Tuning a minibinder against a Hymenobacter SMI1/KNR4 family protein

The surface this binder covers is mostly helical, with hydrophobic side chains set among acidic ones and adjoining loops that add a phenylalanine and some positive charge. It belongs to an SMI1/KNR4 family protein from Hymenobacter. Every structure and binding effect described here is computed rather than measured.

Target sequence: MIWHPISLEDLYDDILSAEVEMRGELERLWELVKIFPEKWQYDTYGSGEDSFWVVAVCGRRIIWYDDIEEHFCLSEYNTYGHFDKNTVHGVASGLQNNVQALLARIQFH

Starting minibinder, 92 residues: SIENDKAEVKALLKNAVKELGELADDEGKEMVKEISEAVDNIDLDDLMDLKKNAQLLKKYMKDNKDDPKIKKALKKIYKIIIKRYIKIAKAQ

The binder meets the target with helices 3 and 4. On helix 3, K58 and M61 lie against target L16, and K62 against target V20. Along helix 4, Y78 also meets target L16, K79 pairs with target D13, I82 and I86 contact target Y12, and Y85 and A89 rest on target F36. Each mutant is compared with the parent sequence, meaning the best design up to that point, and all substitutions are in the binder.

1. K62W with A89Y is flagged for a predicted loss of affinity. In the parent sequence, K62 covers target V20, hydrogen bonds to the backbone of target M22 and forms a salt bridge with target E27. Tryptophan cannot keep that charge pair, while tyrosine at 89 adds considerable bulk beside target F36. Either could be responsible, and the mutant has no reliable modelled placement to tell them apart. Neither is kept.

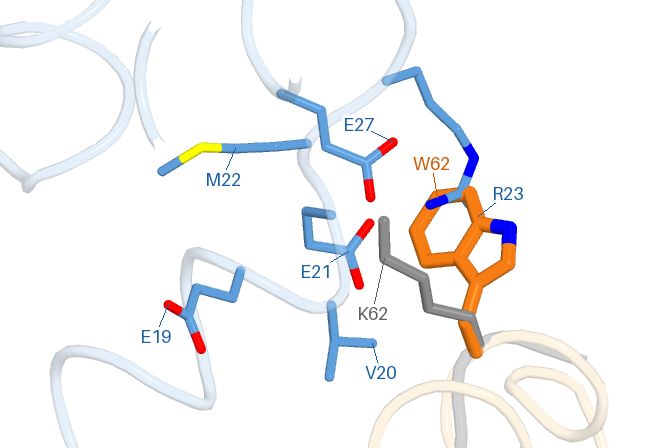
K62W overlaid on the parent's pose near target V20, M22, R23 and E27, with the old side chain gray, the new one orange and target residues blue. Dashes in these pictures mark polar contacts in a single prediction; the text follows the consensus of the predictions, so the two can differ.

2. The Y78M mutant is predicted to bind less strongly. The helix 4 tyrosine normally lies against target L16, and with methionine there the binder's position becomes uncertain. Because this substitution comes alone, the loss belongs to position 78. Methionine is hydrophobic too, which suggests that the broad, rigid ring or its hydroxyl supplies something a flexible chain does not. Y78 stays.

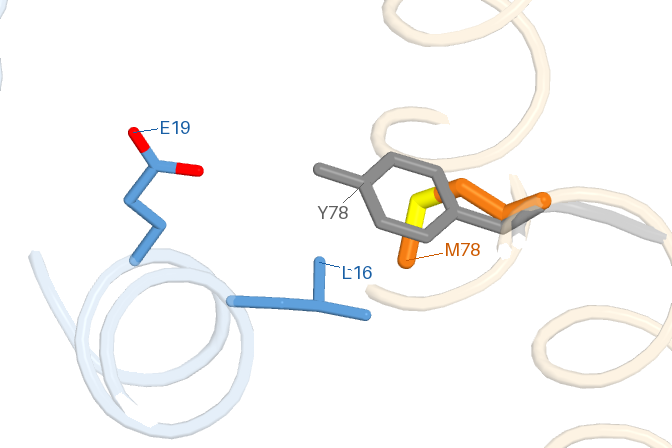
Y78M overlaid on the parent's pose, with target L16 and E19.

3. If K58E and Y85H are applied, binding is expected to go down. Binder K58 forms salt bridges with target E19 and E31, so glutamate would probably turn attraction into repulsion, even with target K34 nearby. Histidine at 85 offers target F36 a smaller, more polar ring than tyrosine does. No dependable complex emerges, so both explanations are inferences, and the parent sequence stands.

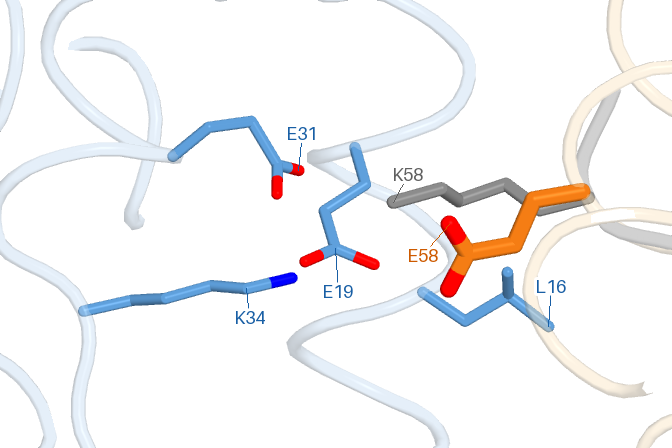
K58E overlaid on the parent's pose, with target L16, E19, E31 and K34.

4. Basically, M61R, Y78R and Y85R together push predicted binding downward. Arginine might seem a natural match for an acidic target, but these positions face hydrophobic side chains: target L16 for M61 and Y78, and target F36 for Y85. Burying charge there is likely costly, although the mutant cannot be placed well enough to see it happen. All three are dropped.

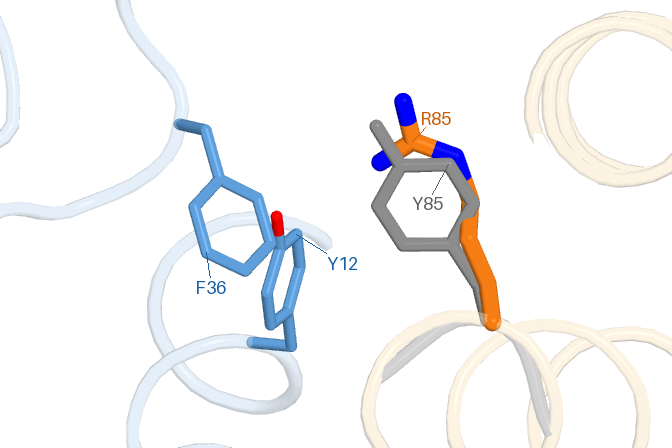
Y85R overlaid on the parent's pose, with target Y12 and F36.

5. D40K with K79R is flagged for a predicted gain in affinity. On helix 4, arginine preserves the lysine's salt bridge to target D13, though not its close packing against that residue. Position 40, on helix 2, makes no lasting target contact in either form. Arginine's guanidinium group may pair better with the carboxylate, or the charge reversal at 40 may suit an acidic target from a distance. Both enter the parent sequence, with the credit unresolved.

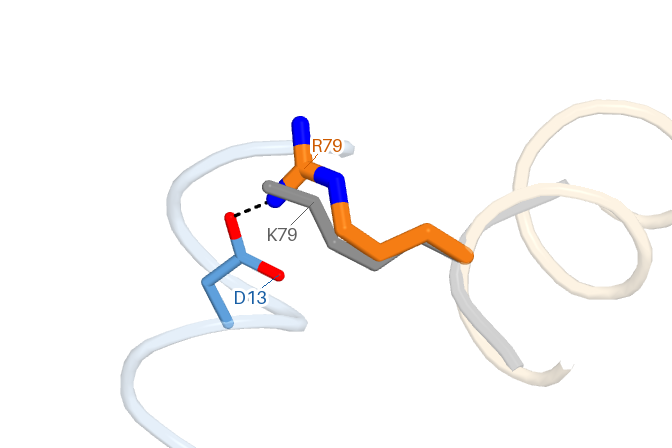
K79R beside target D13.

6. The Y85E mutant is expected to bind less strongly. It replaces the aromatic ring that meets target F36 with a shorter, negatively charged side chain, and the modelled binder no longer settles convincingly. A carboxylate prefers water to the face of a phenylalanine, so lost hydrophobic packing is the likely cause. This single substitution shows that position 85 matters in its own right, and tyrosine is retained.

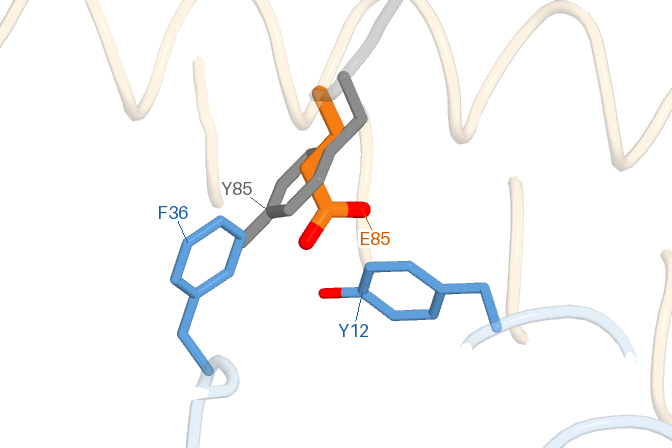
Y85E with target Y12 and F36.

7. With R79V, I86A and K90H applied, computed binding goes down sharply. All three lie on helix 4. Valine cannot continue the salt bridge to target D13, and alanine removes most of a side chain that nestles against target L8, E9 and Y12. K90 only grazes target L8, so it seems to have less to lose. The mutant's own contacts are too uncertain to divide the blame, and it is set aside.

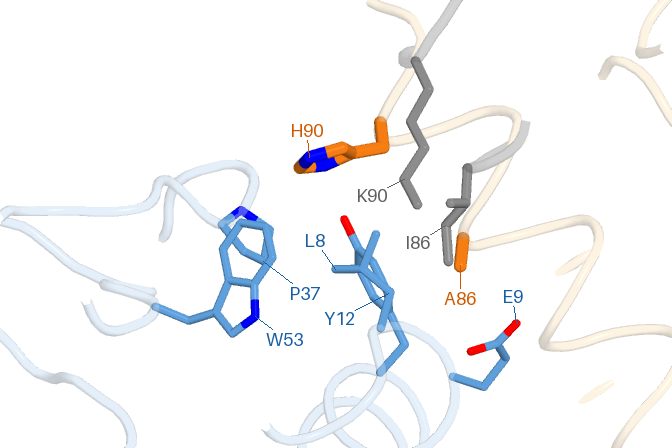
I86A and K90H with target L8, E9, Y12, P37 and W53.

8. Put simply, K90L pushes predicted binding upward. Where lysine merely brushes target L8, leucine sits snugly against it, and binder R79 also gains packing against target D13. A nonpolar side chain near the end of helix 4 plausibly extends the hydrophobic face without having to bury a charge. Here a single substitution earns the credit, and L90 joins the parent sequence.

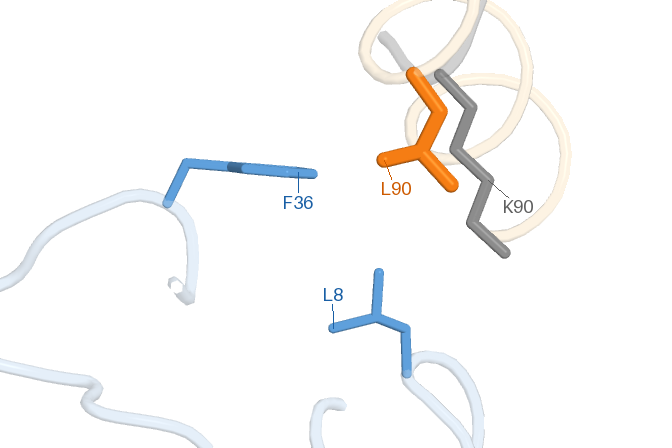
K90L with target L8 and F36.

9. The flag on R79K with I86W is a large predicted loss of affinity. The lysine restores a residue that already pairs with target D13 in the starting design, so suspicion falls mainly on the tryptophan. It may be too large for the space that I86 fills among target L8, E9 and Y12. That remains an inference, since the changes come together and yield no trustworthy arrangement. Neither is adopted.

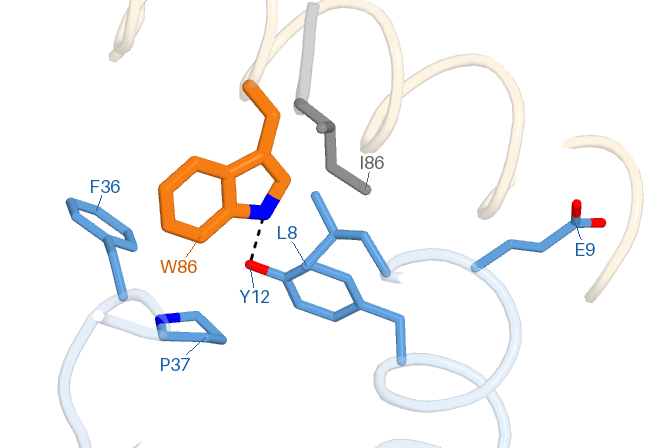
I86W with target L8, E9, Y12, F36 and P37.

10. The mutant carrying I82W, I86V and A89W is predicted to bind far less strongly. It reshapes successive turns of helix 4, putting bulky rings where I82 meets target Y12 and A89 meets target F36, while trimming I86 between them. All the new side chains are hydrophobic, yet the binder finds no clear seat, which suggests that shape matters as well as greasiness. The parent sequence is unchanged.

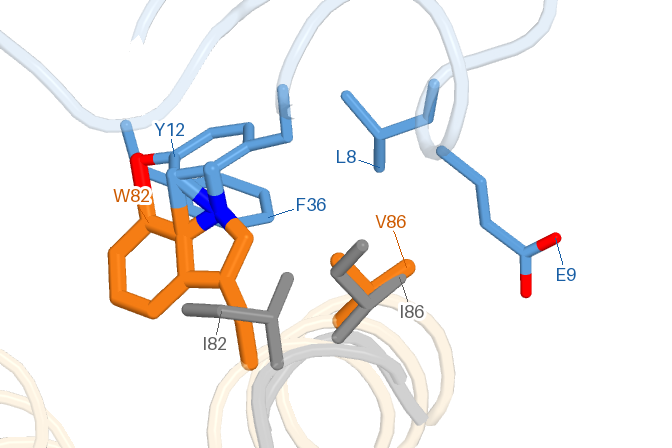
I86V and I82W with target L8, E9, Y12 and F36.

11. If E37K, Q55D and A89V are applied, binding is expected to go up. Valine keeps alanine's contact with target F36 and may fill the space more fully. Position 37 on helix 2 and position 55 on helix 3 have no persistent target contact before or after. Binder K51 now comes near the like-charged target K34, which hardly explains a gain. Valine is the most direct candidate but is not tested alone, and all three carry forward.

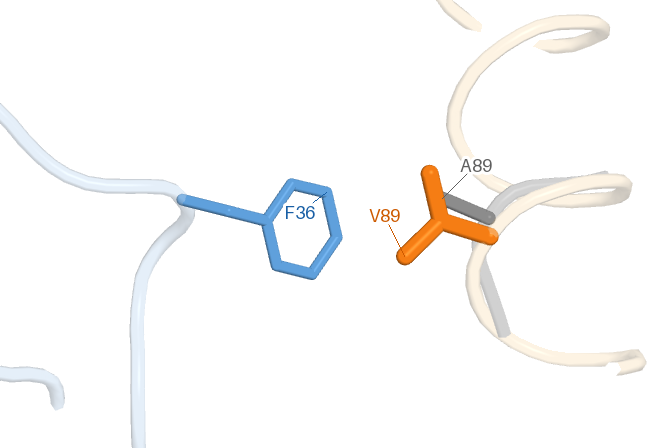
A89V beside target F36.

12. In short, E27G with Y78N pushes modelled binding downward. The binder's E27, on helix 2, does not engage the target, and neither does the glycine, though glycine can destabilize a helix. Asparagine at 78 still touches target L16, but it is smaller and more polar than tyrosine and probably covers the leucine less well. Binder K75 also loses its contact with target L16, while binder M61 gains one with target V20. The pair is discarded.

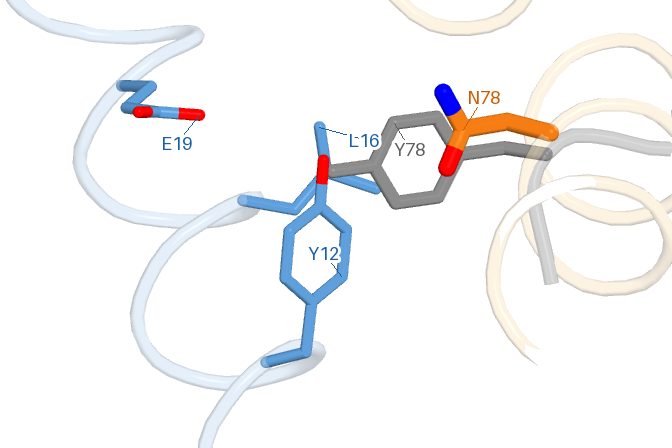
Y78N with target Y12, L16 and E19.

13. V9T with Y78N is flagged for a predicted loss of affinity. Position 9, on binder helix 1, makes no regular contact with the target as either residue. The same rearrangement appears: N78 stays on target L16, binder K75 leaves it, and binder M61 reaches target V20. Seeing this with a different companion substitution points to Y78N as the likely cause. The parent sequence holds.

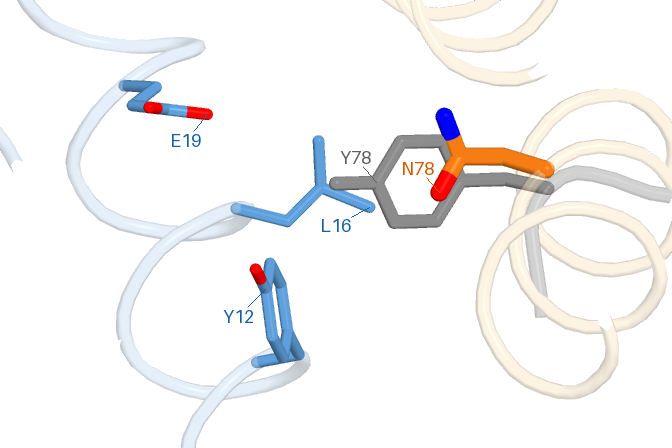
Y78N, in the mutant that also carries V9T, with target Y12, L16 and E19.

14. The K62I and Y78R mutant is predicted to bind much less strongly. Isoleucine gives up the lysine's contacts with target V20, M22 and E27. Arginine at 78 leaves target L16, instead forming a salt bridge with target D13 and hydrogen bonds to that residue's backbone and to target S17. The binder shifts: its K51 reaches target L16 and E19, its R79 pairs with target D10, and its K58 loses packing against target L16 and E19. The new interactions apparently fail to repay what is lost, and neither substitution is kept.

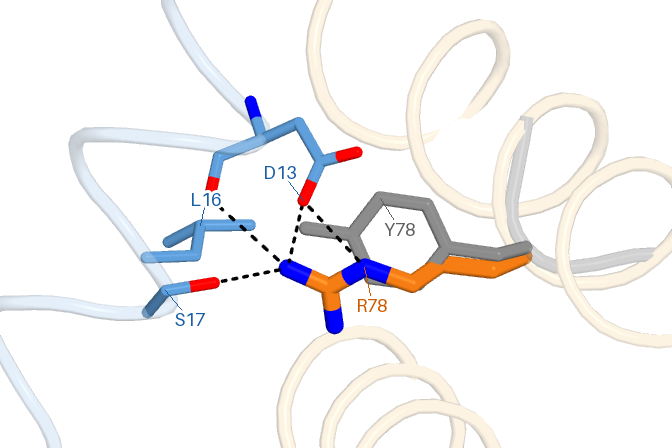
Y78R with target D13, L16 and S17, with the parent binder overlaid on the mutant's pose.

15. With Y78L and Y85F applied, computed binding falls steeply. Both look mild, as leucine remains a hydrophobic partner for target L16 and phenylalanine keeps a ring for target F36. Even so, the bound arrangement becomes unreliable. Losing tyrosine at 78 fits the earlier results there, but the missing hydroxyl at 85 could also contribute. Both tyrosines remain.

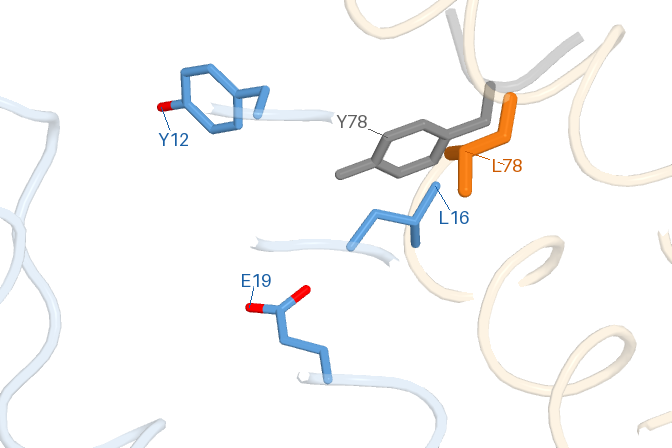
Y78L with target Y12, L16 and E19.

16. Basically, V9T, K51Q and A54L push predicted binding upward. On helix 3, glutamine at 51 removes a positive charge that sits close to target K34, plausibly easing repulsion without adding a contact. Positions 9 and 54 have no sustained target contact before or after, so contacts do not explain any part they play. All three are carried forward, and the gain belongs to the group.

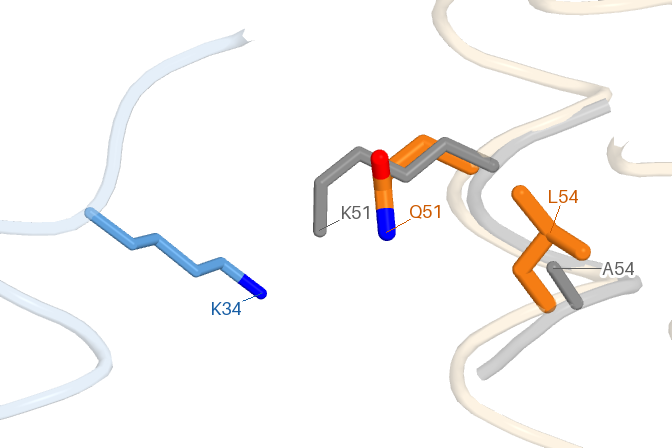
K51Q and A54L with target K34.

The best design overall is mutant 16, which is predicted to bind far better than the starting design and has a confidently modelled interface. It carries V9T, E37K, D40K, K51Q, A54L, Q55D, K79R, A89V and K90L.

Final sequence: SIENDKAETKALLKNAVKELGELADDEGKEMVKEISKAVKNIDLDDLMDLQKNLDLLKKYMKDNKDDPKIKKALKKIYRIIIKRYIKIVLAQ

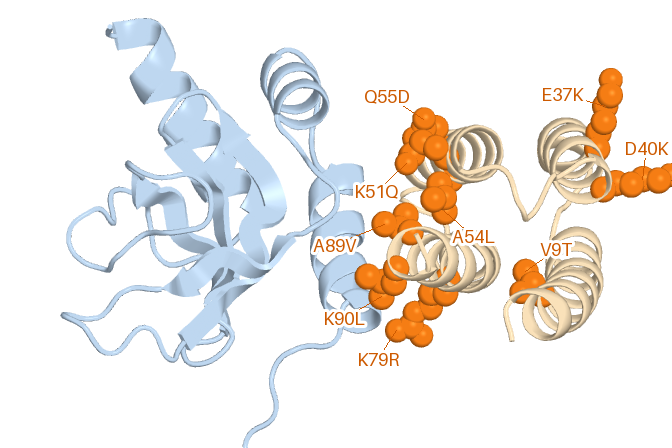
The final complex, with the target pale blue, the binder pale orange and side chains that differ from the start as orange spheres.

Against this target, the predictions favor a closely fitted hydrophobic face on binder helix 4. That means tyrosine at 78 against target L16, tyrosine at 85 against target F36, and isoleucines at 82 and 86 around target Y12. Position 89 appears to suit a modest side chain such as valine. Position 90 does better with leucine than lysine; it meets target L8 when introduced and target F36 in the final complex.

Around that face, the favored designs put positive charge where it has an acidic partner: binder K58 with target E19 and E31, K62 with target E27, and R79 with target D13. They also keep M61 against target L16, and the best has a neutral residue at 51, where lysine comes close to target K34.

The clearest thing to avoid is replacing Y78 or Y85, since every mutant that does so loses predicted binding. On evidence from combined substitutions only, the predictions also discourage large aromatics at 82, 86 and 89, shrinking I86, and giving up the positive charges at 58, 62 and 79.